# Mutating a minibinder against a pyrroline-5-carboxylate reductase domain

The target is pyrroline-5-carboxylate reductase catalytic N-terminal domain-containing protein.

Target sequence: MKITTIGRGTIGGTLARLWTSAGHEVTELGRAGGDASDADVVLLAVPNGAVPDALRAVTGLEGKVVLDATNRLGGDPAPDGYASVAEYVKATTGGPTAKAFNLNFGALFEQAATGERRPQNLWVGDDAARATVEQLTRDMGMEPVYGGPLDRAATQEAFAQMLITITQDGDQGLLFYRFAPPDQL

Starting binder sequence: SDKENRKKLRKQYKLLKKLKKLIGDEDSDDAEDLMDEIEKKLKSDDDVTDDDVDDIYDNIQEVVLNNGLENEKKGKKIFKKAKLIKDGKDKD

All structures and binding outcomes here are computed predictions, not measurements.

## D to S at position 55

The first design changes D to S at position 55, in the binder's third helix, and predicted binding is stronger. The aspartate sits against the target's D76, pairing two negative charges. Serine hydrogen bonds to D76 instead, probably turning a repulsion into an attraction. This design becomes the baseline.

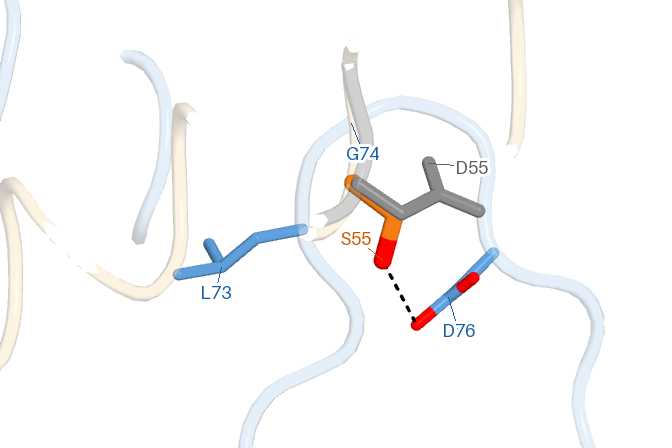
D to S at position 55, with the old side chain in gray, the new one in orange and target residues L73, G74 and D76 in blue. Only one of the repeated predictions is pictured each time, with dashes for its possible hydrogen bonds; the text goes by what most predictions agree on, which may be fewer bonds.

## D to L at position 30, E to H at position 32

With D to L at position 30 and E to H at position 32, both in the second helix, predicted binding is much weaker. In the baseline, D30 rests on the target's P47 and E32 grazes its R31. The mutant cannot be placed reliably on the target, so its contacts are unknown. Losing two acids near an arginine may hurt, but neither mutation can be blamed alone. Both are dropped.

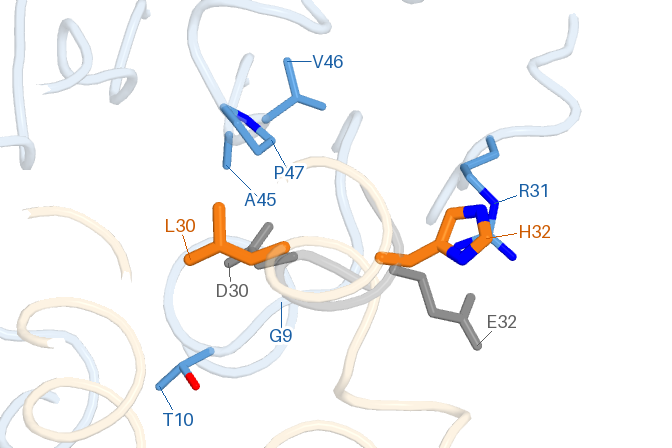
D to L at position 30 and E to H at position 32, with target residues G9, T10, R31 and P47.

## E to D at position 26

Changing E to D at position 26 leaves predicted binding about the same. This loop residue only brushes the target's R8 at either length, so shortening it alters little. The baseline keeps E26.

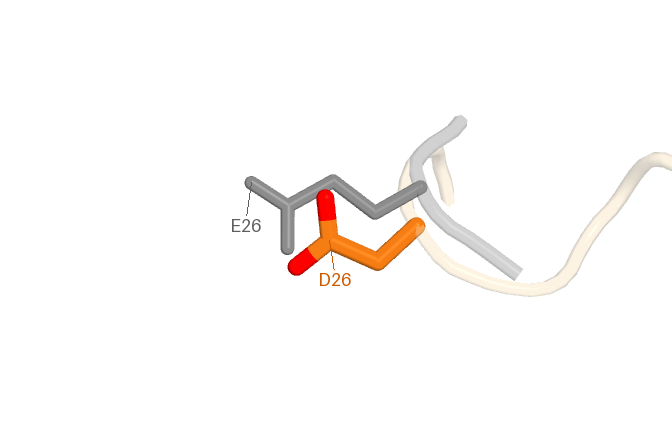
E to D at position 26, with no target residue near enough to draw.

## N to D at position 66

Predicted binding holds steady with N to D at position 66, in the third helix. Both residues hydrogen bond to the target's backbone at G106 and A107. Aspartate gives up contact with the target's T10 and I11, apparently at little net cost. N66 stays.

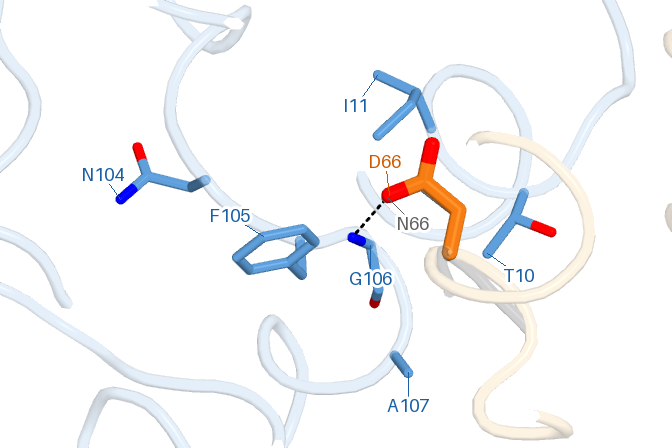
N to D at position 66, beside target residues T10, I11, G106 and A107.

## D to R at position 27, E to I at position 37

This design pairs D to R at position 27 with E to I at position 37, and predicted binding is much stronger. In the loop, D27 only skims the target, whereas arginine lies against the target's G13 and hydrogen bonds to its backbone, despite the target's positive R17 nearby.

In the second helix, isoleucine replaces an acid close to the target's D76 and settles against its G49. A new loop anchor and relief from repulsion could both contribute, but their shares cannot be separated. Both mutations join the baseline.

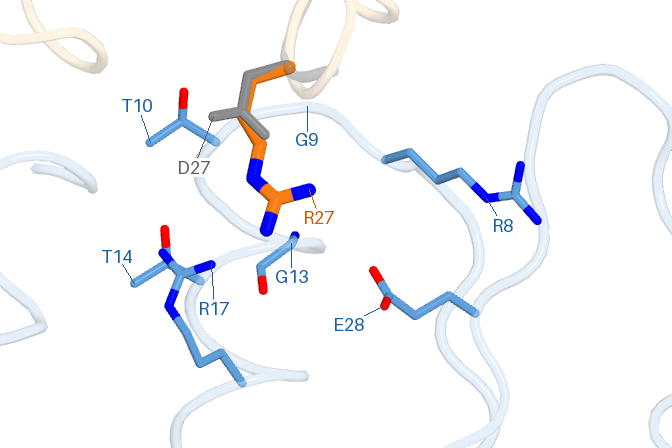
D to R at position 27, with target residues including R8, G9, T10, G13 and R17.

## D to W at position 58

Mutating D to W at position 58, in the third helix, makes predicted binding stronger. Aspartate touches the target's L73 and G74 and hydrogen bonds to the G74 backbone. Tryptophan loses that bond but still touches both, and extends to the target's Q161 and I164. Its broad ring probably buries enough surface to repay the loss. Elsewhere, the binder's D30 gains contact with the target's G9 and hydrogen bonds to T10. W58 is carried forward.

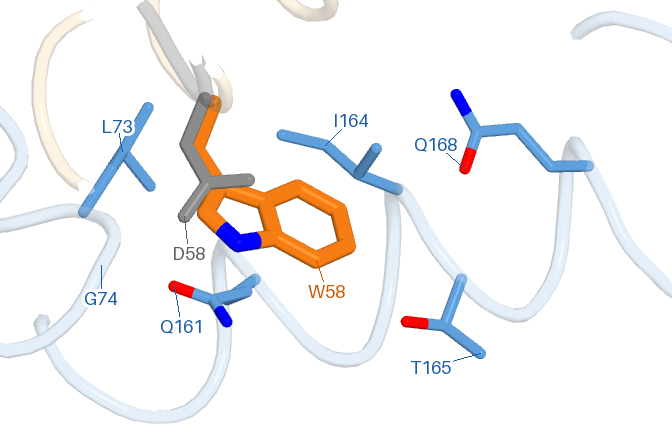
D to W at position 58, among target residues L73, G74, Q161 and I164.

## F to H at position 79

Predicted binding is stronger after F to H at position 79, in the fourth helix. Either ring makes only glancing contact with the target's Q168, so direct contacts do not explain the gain. The effect may be indirect, since the binder's Q61 now hydrogen bonds to Q168. H79 enters the baseline.

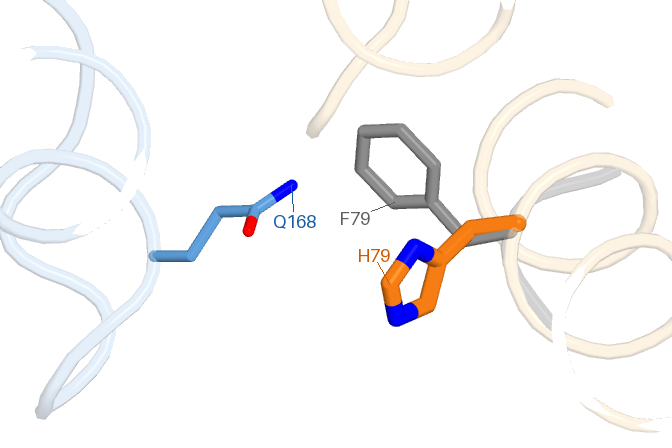
F to H at position 79, near the target's Q168.

## D to V at position 33

With D to V at position 33, in the second helix, predicted binding is much weaker. Aspartate forms a salt bridge with the target's R31 and leans on its P47. Valine touches both but has no charge to offer the arginine, which likely accounts for the drop. The binder's D30 and I37 also lose some packing. D33 stays.

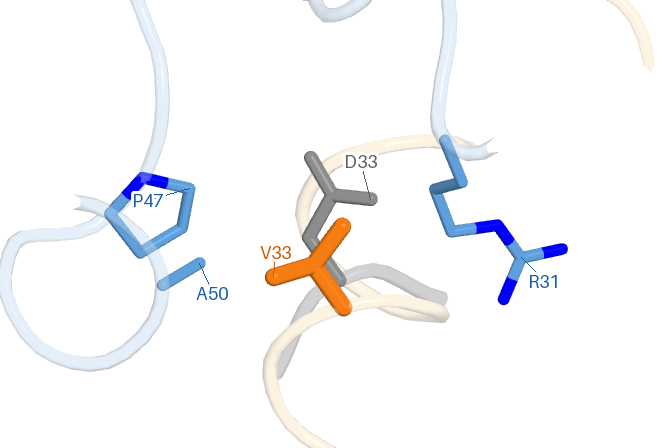
D to V at position 33, with target residues R31, P47 and A50.

## Q to M at position 61

Swapping Q to M at position 61, in the third helix, gives weaker predicted binding. Methionine lacks the amide that hydrogen bonds to the target's Q168 and hardly reaches that residue. Farther away, the binder's D29 loses its salt bridge to the target's R31, and D30 its bond to the target's T10 backbone, so the cost may be spread out. The baseline keeps Q61.

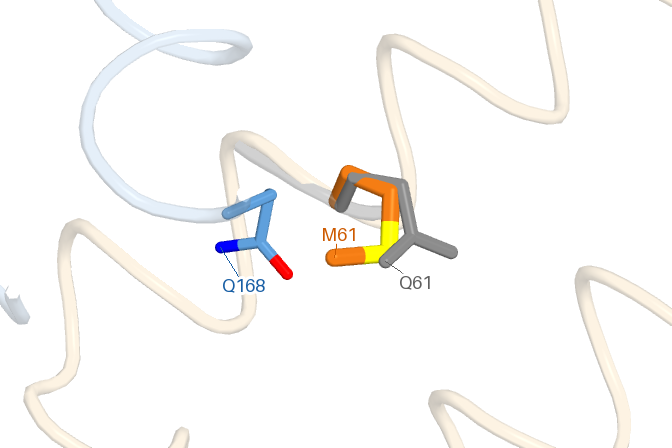
Q to M at position 61, beside the target's Q168.

## E to M at position 32, E to L at position 62

Together, E to M at position 32 and E to L at position 62 leave predicted binding essentially unchanged. Methionine still touches the target's R31, but the salt bridges to it from binder positions 32 and 29 disappear. In the third helix, leucine trades a hydrogen bond to the target's N71 for contact with its F105. Added hydrophobic packing may offset the polar losses. Neither mutation is kept.

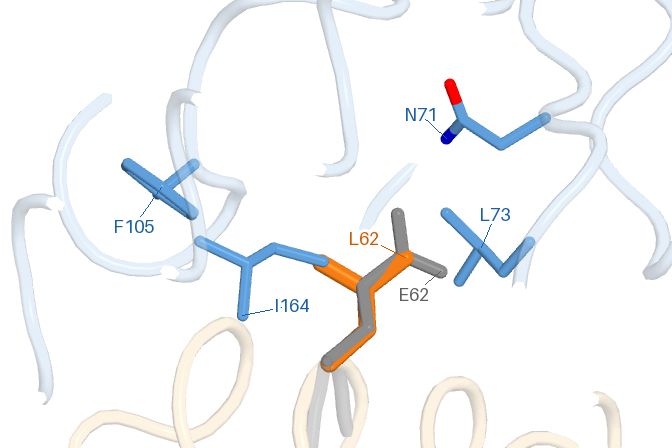
E to L at position 62, among target residues N71, L73, F105 and I164.

## S to Y at position 55

Predicted binding is weaker with S to Y at position 55. Tyrosine remains against the target's D76 but loses serine's hydrogen bond to it, bonding instead to the target's backbone at N48 and G49. The new bonds apparently do not compensate, though the contacts do not show why. S55 stays.

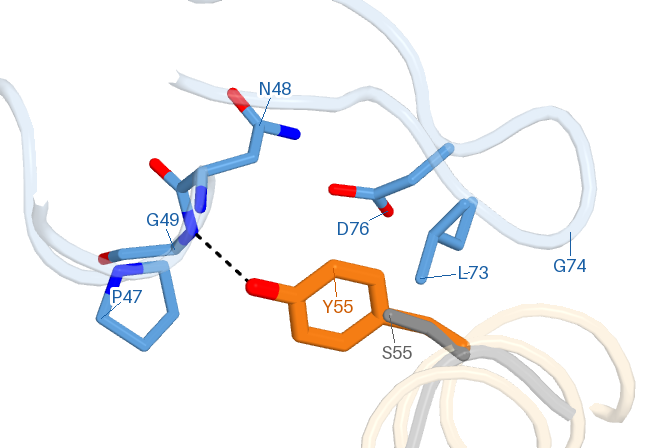
S to Y at position 55, with target residues including N48, G49 and D76.

## S to W at position 55

Changing S to W at position 55 yields about the same predicted binding as the baseline. Tryptophan lies along the target's loop from G74 to P77 and hydrogen bonds to the G74 backbone. That may balance the loss of serine's bond to the target's D76 and of Q61's to the target's Q168. Bulk alone therefore cannot explain the tyrosine result. The baseline is unchanged.

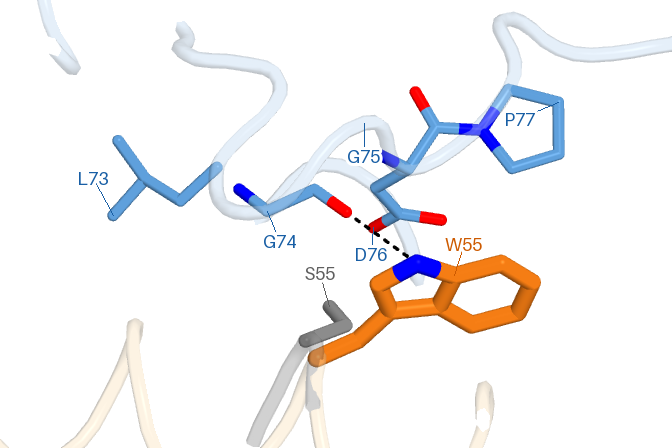
S to W at position 55, alongside target residues L73 through P77.

## I to L at position 37

The mutation I to L at position 37 makes little difference to predicted binding. Both side chains sit on the target's P47 and G49, and leucine also reaches its A50. This patch seems to accept either aliphatic shape. I37 is retained.

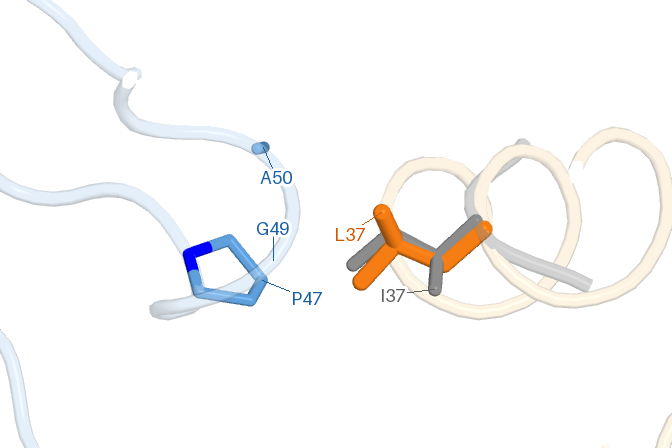
I to L at position 37, with target residues P47, G49 and A50.

## D to K at position 33

Predicted binding is much weaker with D to K at position 33. Lysine touches the target's V46, P47 and A50, but puts a positive charge where an acid paired with the target's R31. The binder's D29 also loses its bridge to R31. Taken with valine, this suggests that packing cannot replace the negative charge here. The mutation is dropped.

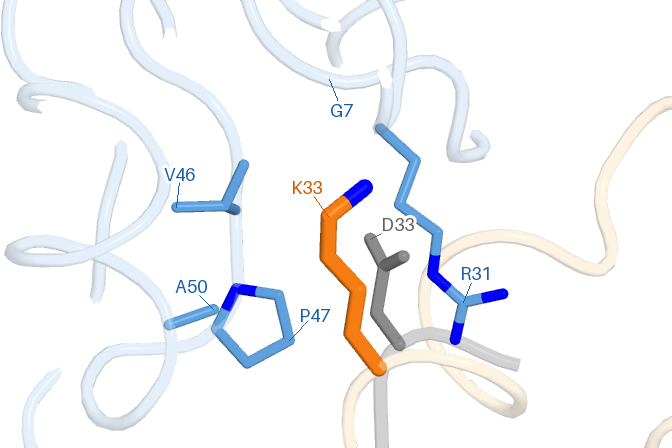
D to K at position 33, near target residues R31, V46, P47 and A50.

## D to E at position 54

With D to E at position 54, in the third helix, predicted binding stays level. Both acids rest against the target's G74, and the longer one finds no new partner. D54 remains.

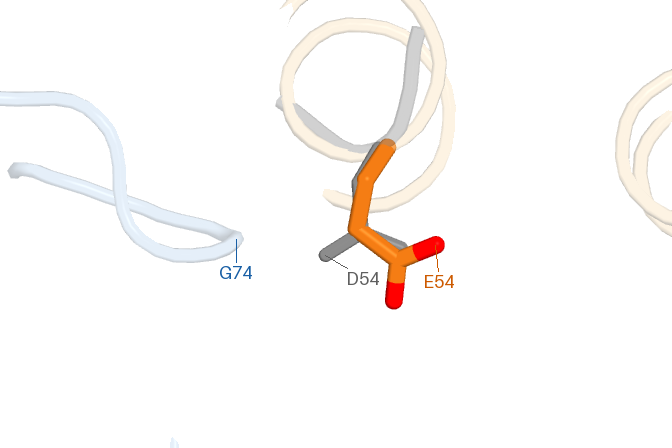
D to E at position 54, next to the target's G74.

## E to F at position 62, L to I at position 65

Combining E to F at position 62 with L to I at position 65 leaves predicted binding about the same. Phenylalanine, like leucine earlier, exchanges the bond to the target's N71 for contact with its F105. One helical turn along, isoleucine keeps the target's F105 and I164 while shifting from L174 to T167 and Q168. This largely hydrophobic surface seems tolerant, although opposing effects could be cancelling. Neither mutation is adopted.

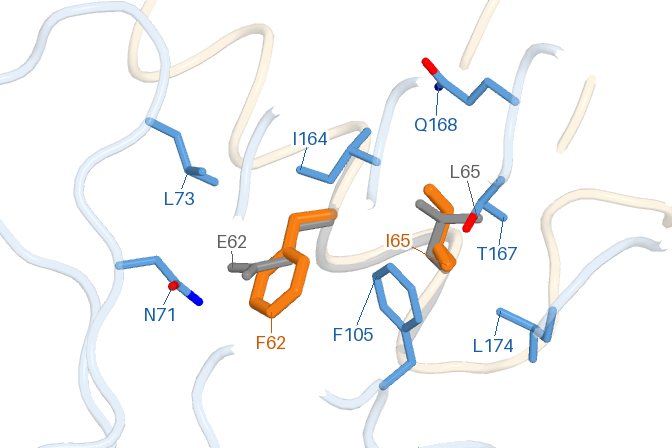
E to F at position 62 and L to I at position 65, with target residues including N71, F105, I164 and L174.

## R to W at position 27

After R to W at position 27, predicted binding is much weaker. Arginine runs along the target's G9, T10 and G13 and hydrogen bonds to the G13 backbone, while tryptophan finds no stable contact. The neighboring binder residues D29 and D30 also lose their respective links to the target's R31 and T10 backbone. The flexible arginine may help hold this whole stretch in place, and it stays.

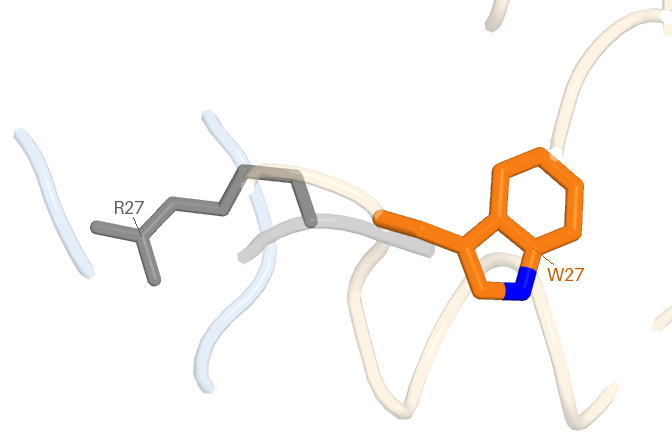
R to W at position 27, with the old binder overlaid on the new pose and no target residue near enough to draw.

## The final design and what this target wants

The best design carries R27, I37, S55, W58 and H79, and its predicted binding is much stronger than the starting binder's.

Final binder sequence: SDKENRKKLRKQYKLLKKLKKLIGDERSDDAEDLMDIIEKKLKSDDDVTDDDVDSIYWNIQEVVLNNGLENEKKGKKIHKKAKLIKDGKDKD

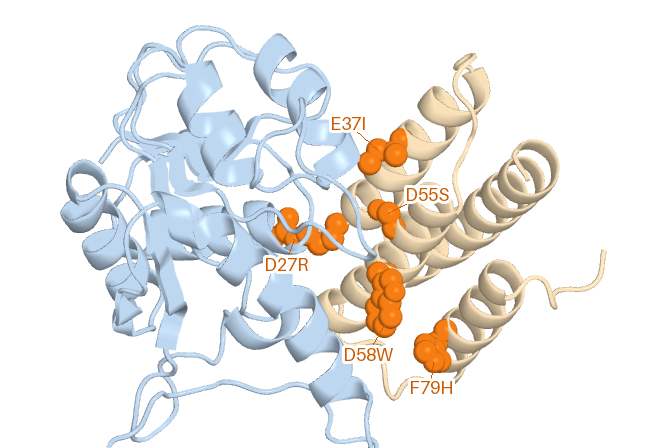
The final complex, with the target in pale blue, the binder in pale orange and side chains that differ from the start as orange spheres.

Around the binder's second helix, the predictions favor arginine at position 27, reaching the target's G13 backbone, and D30 hydrogen bonding to the target's T10. Acids at binder positions 29, 32, 33 and 36 surround the target's R31, with the clearest evidence for D33. Position 37 suits isoleucine or leucine against the target's P47 and G49.

Along the third helix, they favor serine at 55 beside the target's D76, tryptophan at 58 spanning its L73 and I164, and glutamine at 61 bonding to its Q168, perhaps helped by the binder's H79. A hydrophobic residue at 65 covers the target's F105 and I164, while positions 54, 62 and 66 appear to allow some variation.

The predictions argue against valine or lysine at binder position 33, tryptophan at 27, aspartate or tyrosine at 55, methionine at 61, and leucine at 30 combined with histidine at 32.